Side-chain replacements in an antibody Fv modelled against a RelE/ParE family toxin

The target is a type II toxin-antitoxin system RelE/ParE family toxin from Enterobacterales.

Target sequence: MACYKLTEDAREDLREIKGFSLKQFGGLVARDYLAGMRVTLQHLAEMPHMGTDEAEDLLPGVWSFPYMSHAIYYRVVTEGITVIGIIHQSRLPRRLLNRER

Starting Fv, numbered sequentially along each chain (residues without a VH or VL label are the target's): VH: EVQLQQSGPELVKPGASVKISCKASGYTSDFSDFNWVKQSHGKSLEWIGDIDTGSGVTSYNQKFKARATLTVDKSSSTAYMELRSLTSEDSAVYYCVKILDDFVEWPLFEVWGTGTTVTVSS VL: DIVMTQSPASLAVSLGQRATISCRASKSVTGSYFSYLHWYQQKPGQPPKLLIYLASNLASGVPVRFSGSGSGTDFTLNIHPVEEEDVATYYCQHSYIDPRTFGSGTKLEIK

Here is the predicted structure of the unmutated complex.
Amino acid sequence: MACYKLTEDAREDLREIKGFSLKQFGGLVARDYLAGMRVTLQHLAEMPHMGTDEAEDLLPGVWSFPYMSHAIYYRVVTEGITVIGIIHQSRLPRRLLNRER
Amino acid sequence: EVQLQQSGPELVKPGASVKISCKASGYTSDFSDFNWVKQSHGKSLEWIGDIDTGSGVTSYNQKFKARATLTVDKSSSTAYMELRSLTSEDSAVYYCVKILDDFVEWPLFEVWGTGTTVTVSS
Amino acid sequence: DIVMTQSPASLAVSLGQRATISCRASKSVTGSYFSYLHWYQQKPGQPPKLLIYLASNLASGVPVRFSGSGSGTDFTLNIHPVEEEDVATYYCQHSYIDPRTFGSGTKLEIK
């Protein structure tokens, strides 16, 4: 069964997204935004290569997939994917360079 | 193994304030909120509000918004609810509730505090 | 505010039979992906205990004889077979928009 896992850095990214969404848009929007994120992560775990291969532009073995205002960065593993970052589209993904795999 | 320990019962006069504490033990590192719920004798449960532990963002039921303040001390894993300008209608059991969520699995469990009885009498 | 209406207010069921409890929301509590409707059991002197979350998911440690269904505004909790330990008050609650609200409860008794 395909599954996804989060690095601690990716978990922190999600905490920041939750806090921002709560402050800017309130609880309903924040809950639905995060619900859609979970659904998207599960779809990526089931079909890991539907994203964009970032090997040349960022890091070997890293893939990306857009979700709403964010980009999901992940590695493909035997059981599905490991998410290494969830970065707002206005930010540079270079912040991923020193993150755990 | 997560437990929520609430402060003891309160007997107070009308017009006073009460501040109830709720200390979490055993688990502290996920997407968590503290929620507060009132249960009056012979009445259903009422949601007072919540506070997101990570951001400190609060949301209040309009019924309580003018009189309630929710805070959290992350270093001690303790949430507080202050309720001001008490009347006899505030006599109730107050629960803190922590929802634990690691984002990978659905909310695995919800932990309720032991309850704090507040009695408002002249 | 979304008003949660439970029926019946009380219910007496023979051991081994089915108990059915309804919860109706005054507005939909179904978001883009899930129904934000939950069921609780409360025994005297105890805090409420989560039974069902997101309409149909069993909470950890809850027996499979409890089941939830529904979407939108209409939801149902079923208990089959009813056992002695199920004597309690049951509440529905939504967490879709704030304020989150509870139903007024349904007392289950064994006849």

All structures and binding effects described here are predicted, and none is an experimental measurement.

The first variant changes VH aspartate 30 to asparagine, VH serine 32 to valine and VL aspartate 98 to phenylalanine. VH Asp30 grazes Arg11 and Arg15, VH Ser32 grazes Lys18, and VL Asp98 forms a salt bridge with Arg31. The predicted outcome is a large loss of binding. No reliable placement emerges, possibly because two acidic groups are removed opposite basic target residues.

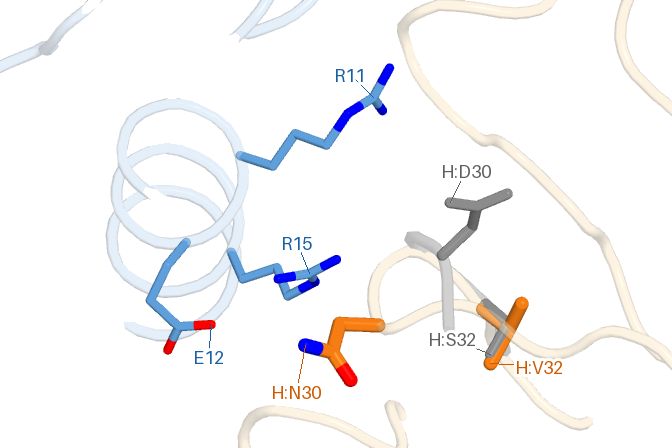
VH Asp30 to asparagine and VH Ser32 to valine, overlaid on the earlier pose near Arg11, Glu12 and Arg15, with old side chains gray, new ones orange and target residues blue. In every panel, a dashed line is a polar contact in that particular model; the description keeps to bonds found in a majority of the models.

VH phenylalanine 31 to leucine is paired with VH tryptophan 106 to glutamate. The phenylalanine rests against Leu14 and Arg15, the tryptophan against Arg38. Predicted recognition of the target is about equal to that of the starting design, which remains the working design. VH Leu31 keeps both contacts and adds a backbone hydrogen bond to Lys18, while VH Glu106 makes no lasting contact. Another hydrophobic residue apparently suffices at VH 31.

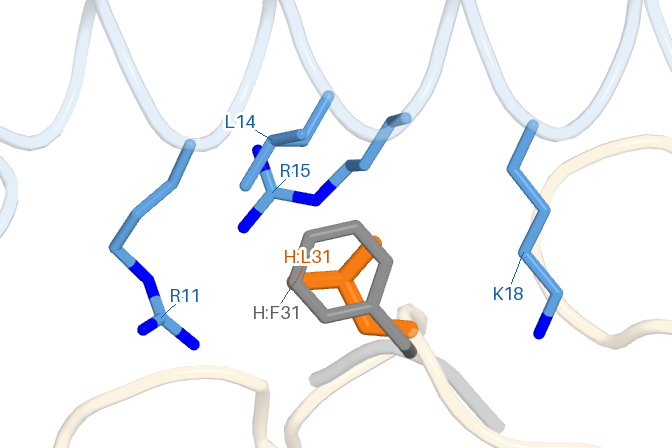
VH Phe31 to leucine, with Arg11, Leu14, Arg15 and Lys18.

VH valine 57 to tryptophan accompanies VH aspartate 102 to serine. The valine lies against Leu22 and Lys23, and the aspartate has a backbone hydrogen bond to Arg11. By the model's reckoning, this variant is a weaker binder than the working design. VH Trp57 reaches no new partners, and VH Ser102 bonds instead to Arg38. The VL Tyr36 bond to Asp32 and the VL Asp98 salt bridge disappear, suggesting a shift across the interface.

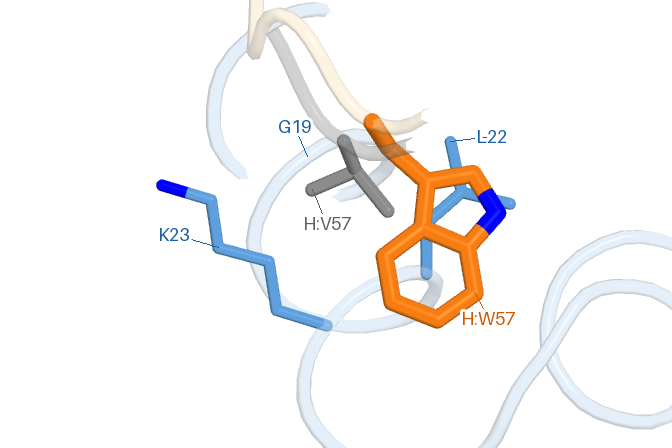
VH Val57 to tryptophan, with Gly19, Leu22 and Lys23.

The next replacements are VH glycine 54 to asparagine and VL serine 95 to tyrosine. The glycine has no lasting contact, and the serine makes a backbone hydrogen bond to Arg31. The predicted outcome is a gain in binding, and both enter the working design. VH Asn54 now meets Arg15, while VL Tyr95 keeps the bond and also lies against Arg31. Covering more of these long arginine side chains plausibly helps, though the contributions cannot be separated.

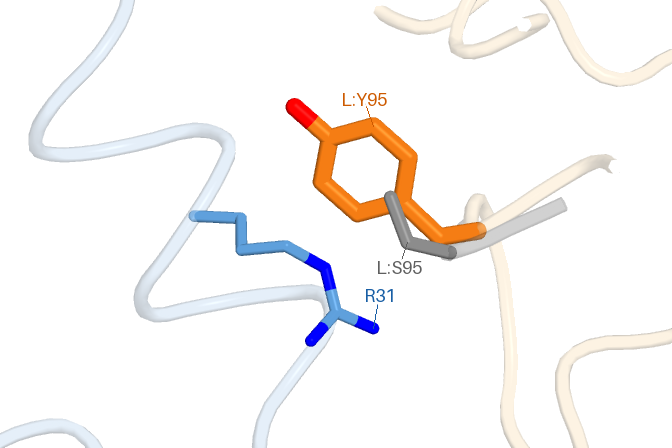
VL Ser95 to tyrosine, with Arg31.

Three VH replacements follow: threonine 53 to valine, glutamate 105 to threonine and phenylalanine 109 to isoleucine. Only the glutamate reaches the target, brushing Arg38. Modelled recognition improves over the working design, and all three are kept. None of the new residues holds a contact, although VH Phe31 gains a backbone hydrogen bond to Lys18. The contacts explain little, and the effect may come through loop shape.

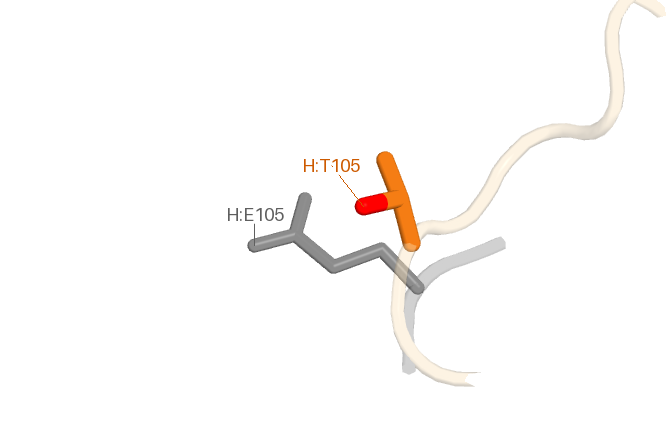
VH Glu105 to threonine, with no target residue near enough to draw.

VH aspartate 33 to serine is combined with VL serine 35 to asparagine and VL tyrosine 95 to serine. The aspartate pairs with Lys18, VL Ser35 is free of the target, and the tyrosine engages Arg31. The model rates this variant about as good a binder as the working design, which stands. VH Ser33 and VL Asn35 hold no contact, and VL Ser95 retains only the backbone bond. Neither the salt bridge nor the tyrosine ring seems essential.

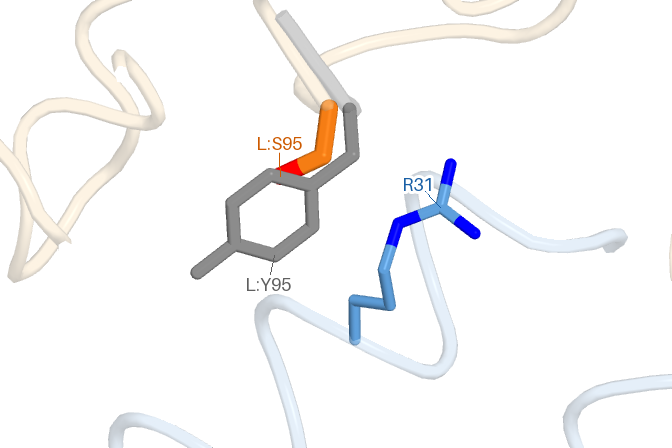
VL Tyr95 to serine, with Arg31.

Another variant changes VH isoleucine 99 to valine, VH aspartate 101 to glutamate, VL phenylalanine 34 to glutamate and VL arginine 100 to glutamine. The isoleucine has no contact, the aspartate pairs with Arg38, the phenylalanine covers Ala35 and Val39, and the arginine sits close to Arg31. The computed outcome is a gain in binding, and all four are carried forward. VH Glu101 preserves the salt bridge, VL Glu34 skims Ala35 and Arg38, and VH Val99 and VL Gln100 stay clear. Relief of repulsion from Arg31 may contribute, as may new VH Phe31 packing against Lys18 and Leu34.

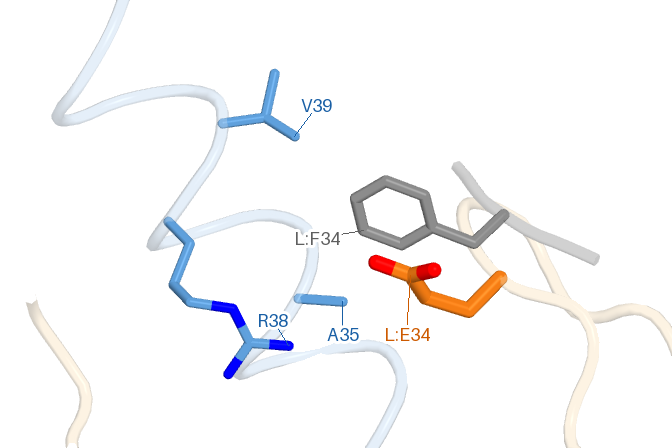
VL Phe34 to glutamate, with Ala35, Arg38 and Val39.

VL glycine 31 to asparagine is tested with VL glutamate 34 to tyrosine. The glycine lightly contacts Asp32, and the glutamate Ala35 and Arg38. Predicted recognition is far poorer than in the working design. VL Asn31 hydrogen-bonds to Asp32 and VL Tyr34 rests against Ala35, but bonds from VL Ser32 and VL Tyr36 to Asp32 are lost. The loop may need glycine's flexibility to position those neighbors.

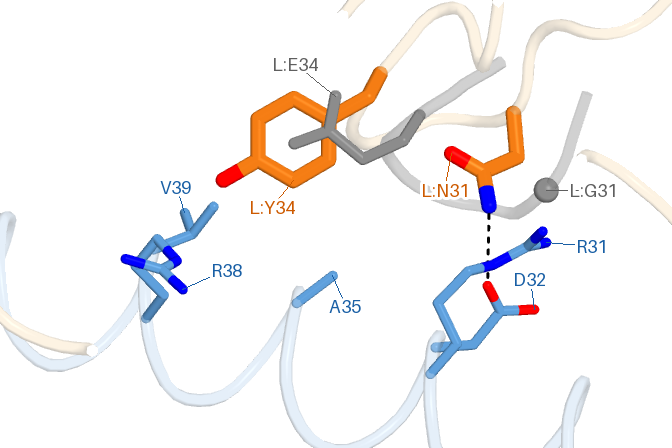
VL Glu34 to tyrosine and VL Gly31 to asparagine, with Arg31, Asp32, Ala35, Arg38 and Val39.

VH aspartate 33 to serine returns, alongside VH tryptophan 106 to glycine and VH proline 107 to isoleucine. The aspartate pairs with Lys18, the tryptophan hydrogen-bonds to Tyr4 and lies against Arg38, and the proline has no contact. By the model's reckoning this is a stronger binder, and it becomes the working design. Of the new residues, only VH Gly106 even grazes the target, at Arg38. However, VH Phe103 now lies against Tyr4 and moves its backbone bond from Tyr4 to Arg38, and VL Glu34 forms a salt bridge with Arg38. Removing the bulky ring may let these neighbors settle closer.

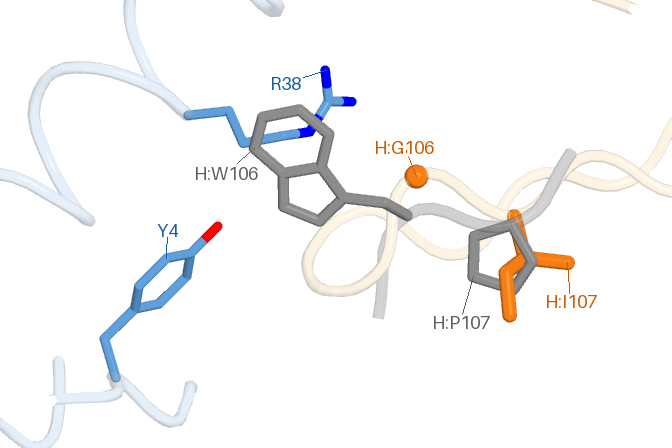
VH Trp106 to glycine and VH Pro107 to isoleucine, with Tyr4 and Arg38.

VH phenylalanine 31 to tyrosine joins VL tyrosine 33 to isoleucine and VL isoleucine 97 to phenylalanine. The phenylalanine contacts Leu14, Arg15, Lys18 and Leu34, the tyrosine covers Ala35, Gly36 and Val39, and the isoleucine brushes Leu28 and Arg31. The predicted outcome is a loss of binding. VH Tyr31 keeps the same partners and VL Phe97 meets Leu28, but VL Ile33 no longer reaches Gly36. Reduced coverage of that helix, or a hydroxyl among the target's leucines, could be responsible.

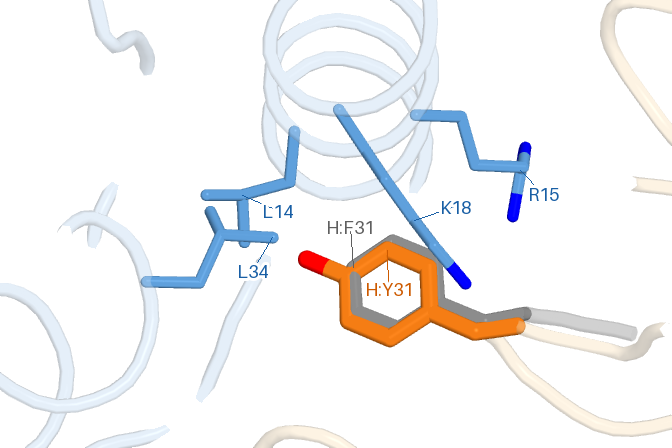
VH Phe31 to tyrosine, with Leu14, Arg15, Lys18 and Leu34.

VH phenylalanine 31 to tyrosine is next combined with VH serine 55 to arginine and VH valine 104 to isoleucine. The phenylalanine sits as before, the serine skims Gly19, and the valine contacts Tyr4 and Leu6. Modelled recognition is much poorer than in the working design. VH Arg55 lies against Gly19 and VH Ile104 extends to Arg11, but VH Tyr31 retains only Lys18. VH Asp52 loses its Lys18 salt bridge, and VH Phe103 loses Tyr4 and Met37. Together, the larger side chains probably unseat the hydrophobic contacts.

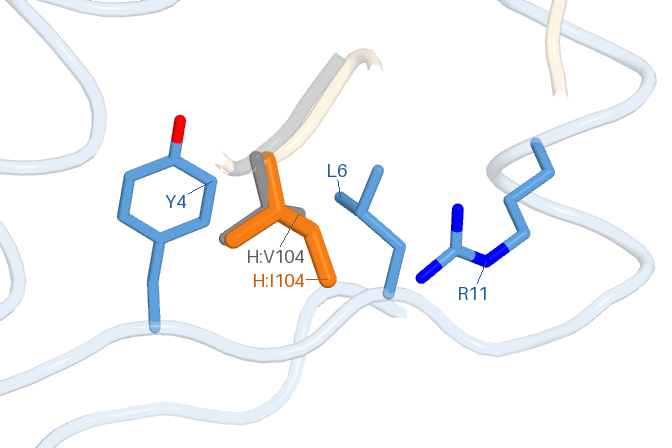
VH Val104 to isoleucine, with Tyr4, Leu6 and Arg11.

VH asparagine 54 to tryptophan comes with VH phenylalanine 103 to tyrosine and VL tyrosine 96 to arginine. The asparagine touches Arg15, while the phenylalanine nestles among Tyr4, Leu14, Leu34, Met37, Arg38 and Leu41. The tyrosine contacts Leu28 and bonds through the backbone to Arg31. The model makes this variant a far weaker binder than the working design. VH Trp54 spreads over Glu12, Arg15 and Glu16, but VL Arg96 loses the Arg31 bond, and VH Tyr103 has only Leu34 and a backbone bond to Tyr4. The largely nonpolar pocket probably accommodates a hydroxyl poorly.

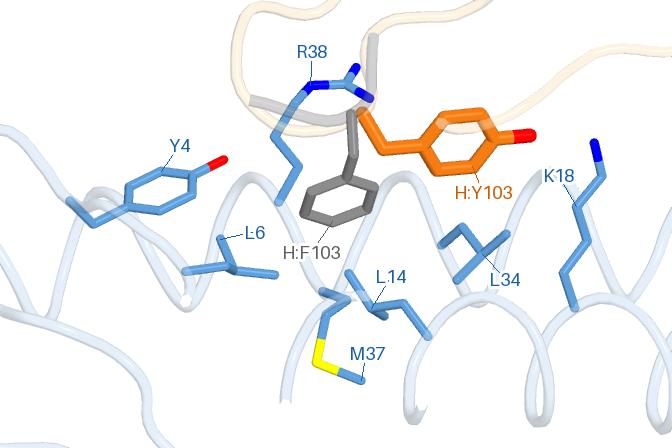
VH Phe103 to tyrosine, with Tyr4, Leu6, Leu14, Lys18, Leu34, Met37 and Arg38.

A further variant changes VH aspartate 52 to glutamate, VH glutamate 101 to isoleucine and VH phenylalanine 103 to arginine. The aspartate pairs with Lys18 and touches Leu22, the glutamate pairs with Arg38, and the phenylalanine occupies its pocket. The computed outcome is a large loss of binding. The model cannot place the Fv with any certainty. Introducing positive charge at a hydrophobic site while removing an acidic partner of Arg38 is a likely cause.

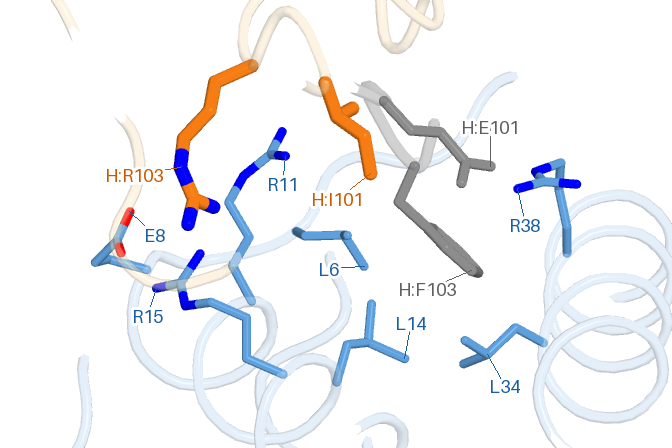
VH Phe103 to arginine and VH Glu101 to isoleucine, overlaid on the earlier pose near Leu6, Glu8, Arg11, Leu14, Arg15, Leu34 and Arg38.

VH phenylalanine 31 to lysine is paired with VH serine 55 to glycine. The phenylalanine lies among Leu14, Arg15, Lys18 and Leu34, and the serine skims Gly19. Predicted recognition falls far below that of the working design. VH Lys31 contacts only the like-charged Arg15, VH Gly55 holds no contact, and the VH Asp52 salt bridge disappears. Repulsion and lost hydrophobic packing probably act together.

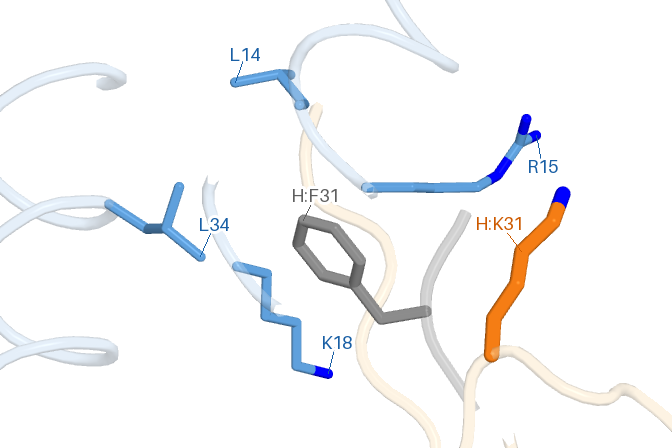
VH Phe31 to lysine, with Leu14, Arg15, Lys18 and Leu34.

VH valine 57 to methionine accompanies VL tyrosine 95 to aspartate. The valine contacts Leu22 and Lys23, and the tyrosine lies against Arg31. By the model's reckoning, the variant binds more weakly than the working design. VH Met57 keeps the same partners, while VL Asp95 retains the backbone bond but forms no salt bridge with Arg31. VL Glu34 also loses its pairing with Arg38. Since serine was tolerated at VL 95, the missing ring alone is an unlikely explanation.

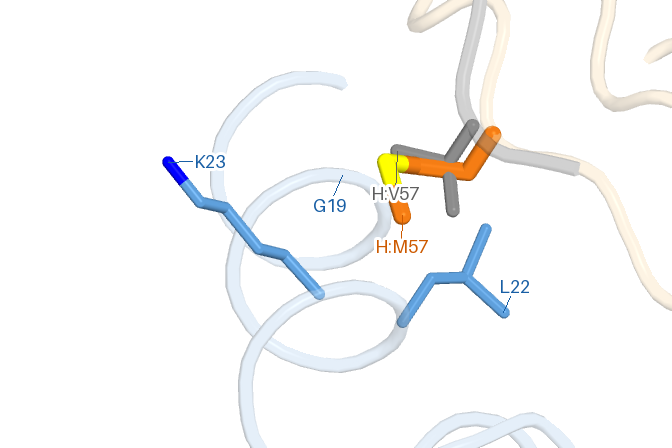
VH Val57 to methionine, with Gly19, Leu22 and Lys23.

VH phenylalanine 103 to serine is combined with VL glycine 31 to asparagine, VL tyrosine 33 to glutamate and VL tyrosine 95 to tryptophan. The phenylalanine fills its pocket, the glycine grazes Asp32, VL Tyr33 covers Ala35, Gly36 and Val39, and VL Tyr95 engages Arg31. The predicted outcome is a severe loss of binding. No dependable arrangement of the complex is found. Serine is presumably too small and polar for the pocket, although the other replacements may contribute.

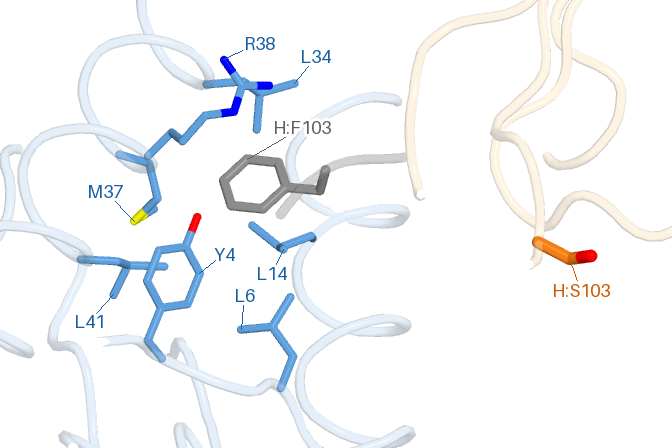
VH Phe103 to serine, overlaid on the earlier pose near Tyr4, Leu6, Leu14, Leu34, Met37, Arg38 and Leu41.

VH glycine 106 to asparagine joins VL serine 32 to leucine, VL tyrosine 33 to arginine and VL glutamate 34 to aspartate. The glycine brushes Arg38, the serine hydrogen-bonds to Asp32, the tyrosine covers Ala35, Gly36 and Val39, and the glutamate pairs with Arg38. Modelled recognition roughly equals that of the working design, which is retained. VH Asn106 hydrogen-bonds to Arg38, VL Leu32 keeps the backbone bond to Asp32, and VL Arg33 covers the same residues as tyrosine. The shorter VL Asp34 loses the salt bridge, so gains and losses may cancel.

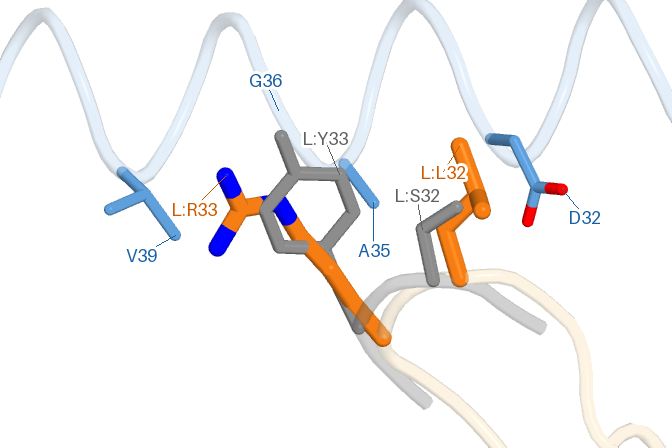
VL Tyr33 to arginine and VL Ser32 to leucine, with Asp32, Ala35, Gly36 and Val39.

The best design is the one completed by the replacements at VH 33, 106 and 107. It has a confidently modelled interface and is predicted to bind far better than the starting Fv. It carries VH Ser33, Val53, Asn54, Val99, Glu101, Thr105, Gly106, Ile107 and Ile109, and VL Glu34, Tyr95 and Gln100.

Final sequence: VH: EVQLQQSGPELVKPGASVKISCKASGYTSDFSSFNWVKQSHGKSLEWIGDIDVNSGVTSYNQKFKARATLTVDKSSSTAYMELRSLTSEDSAVYYCVKVLEDFVTGILIEVWGTGTTVTVSS VL: DIVMTQSPASLAVSLGQRATISCRASKSVTGSYESYLHWYQQKPGQPPKLLIYLASNLASGVPVRFSGSGSGTDFTLNIHPVEEEDVATYYCQHYYIDPQTFGSGTKLEIK

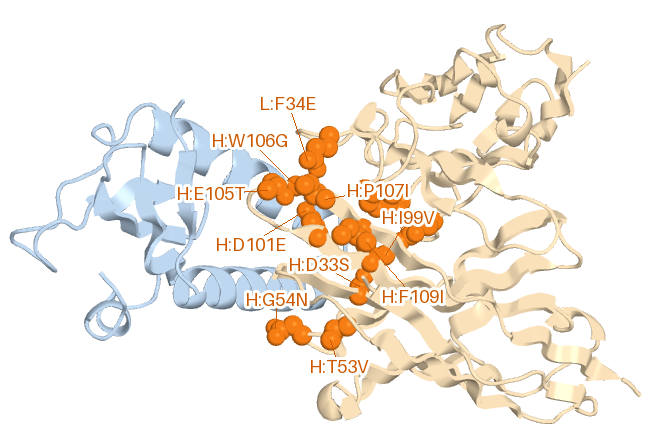
The whole final complex, with the target pale blue, the Fv pale orange and side chains that differ from the start as orange spheres.

The predictions favor hydrophobic anchors surrounded by acidic partners for the target's basic residues, although no replacement is tested alone. Phenylalanine is preferred at VH 103, in the pocket lined by Leu14, Leu34, Met37 and Leu41. VH 31 suits phenylalanine or leucine, and compact valines suit VH 57 and 104. Around these, VH Asp30 and Asp102 pair with Arg11, VH Asp52 with Lys18, and VH Glu101 and VL Glu34 with Arg38, while VH Asn54 meets Arg15.

On VL, the predictions favor glycine at 31, hydrogen bonds from positions 32 and 36 to Asp32, and tyrosine or arginine at 33 across Ala35, Gly36 and Val39. Tyrosines at VL 95 and 96 engage Arg31, where neutral VL Gln100 avoids a like charge. Bulk appears unnecessary at VH 106. The changes to avoid are polar or charged substitutes at VH 31 and 103, larger residues at VH 57, and new contacts that displace the existing bonds to Asp32.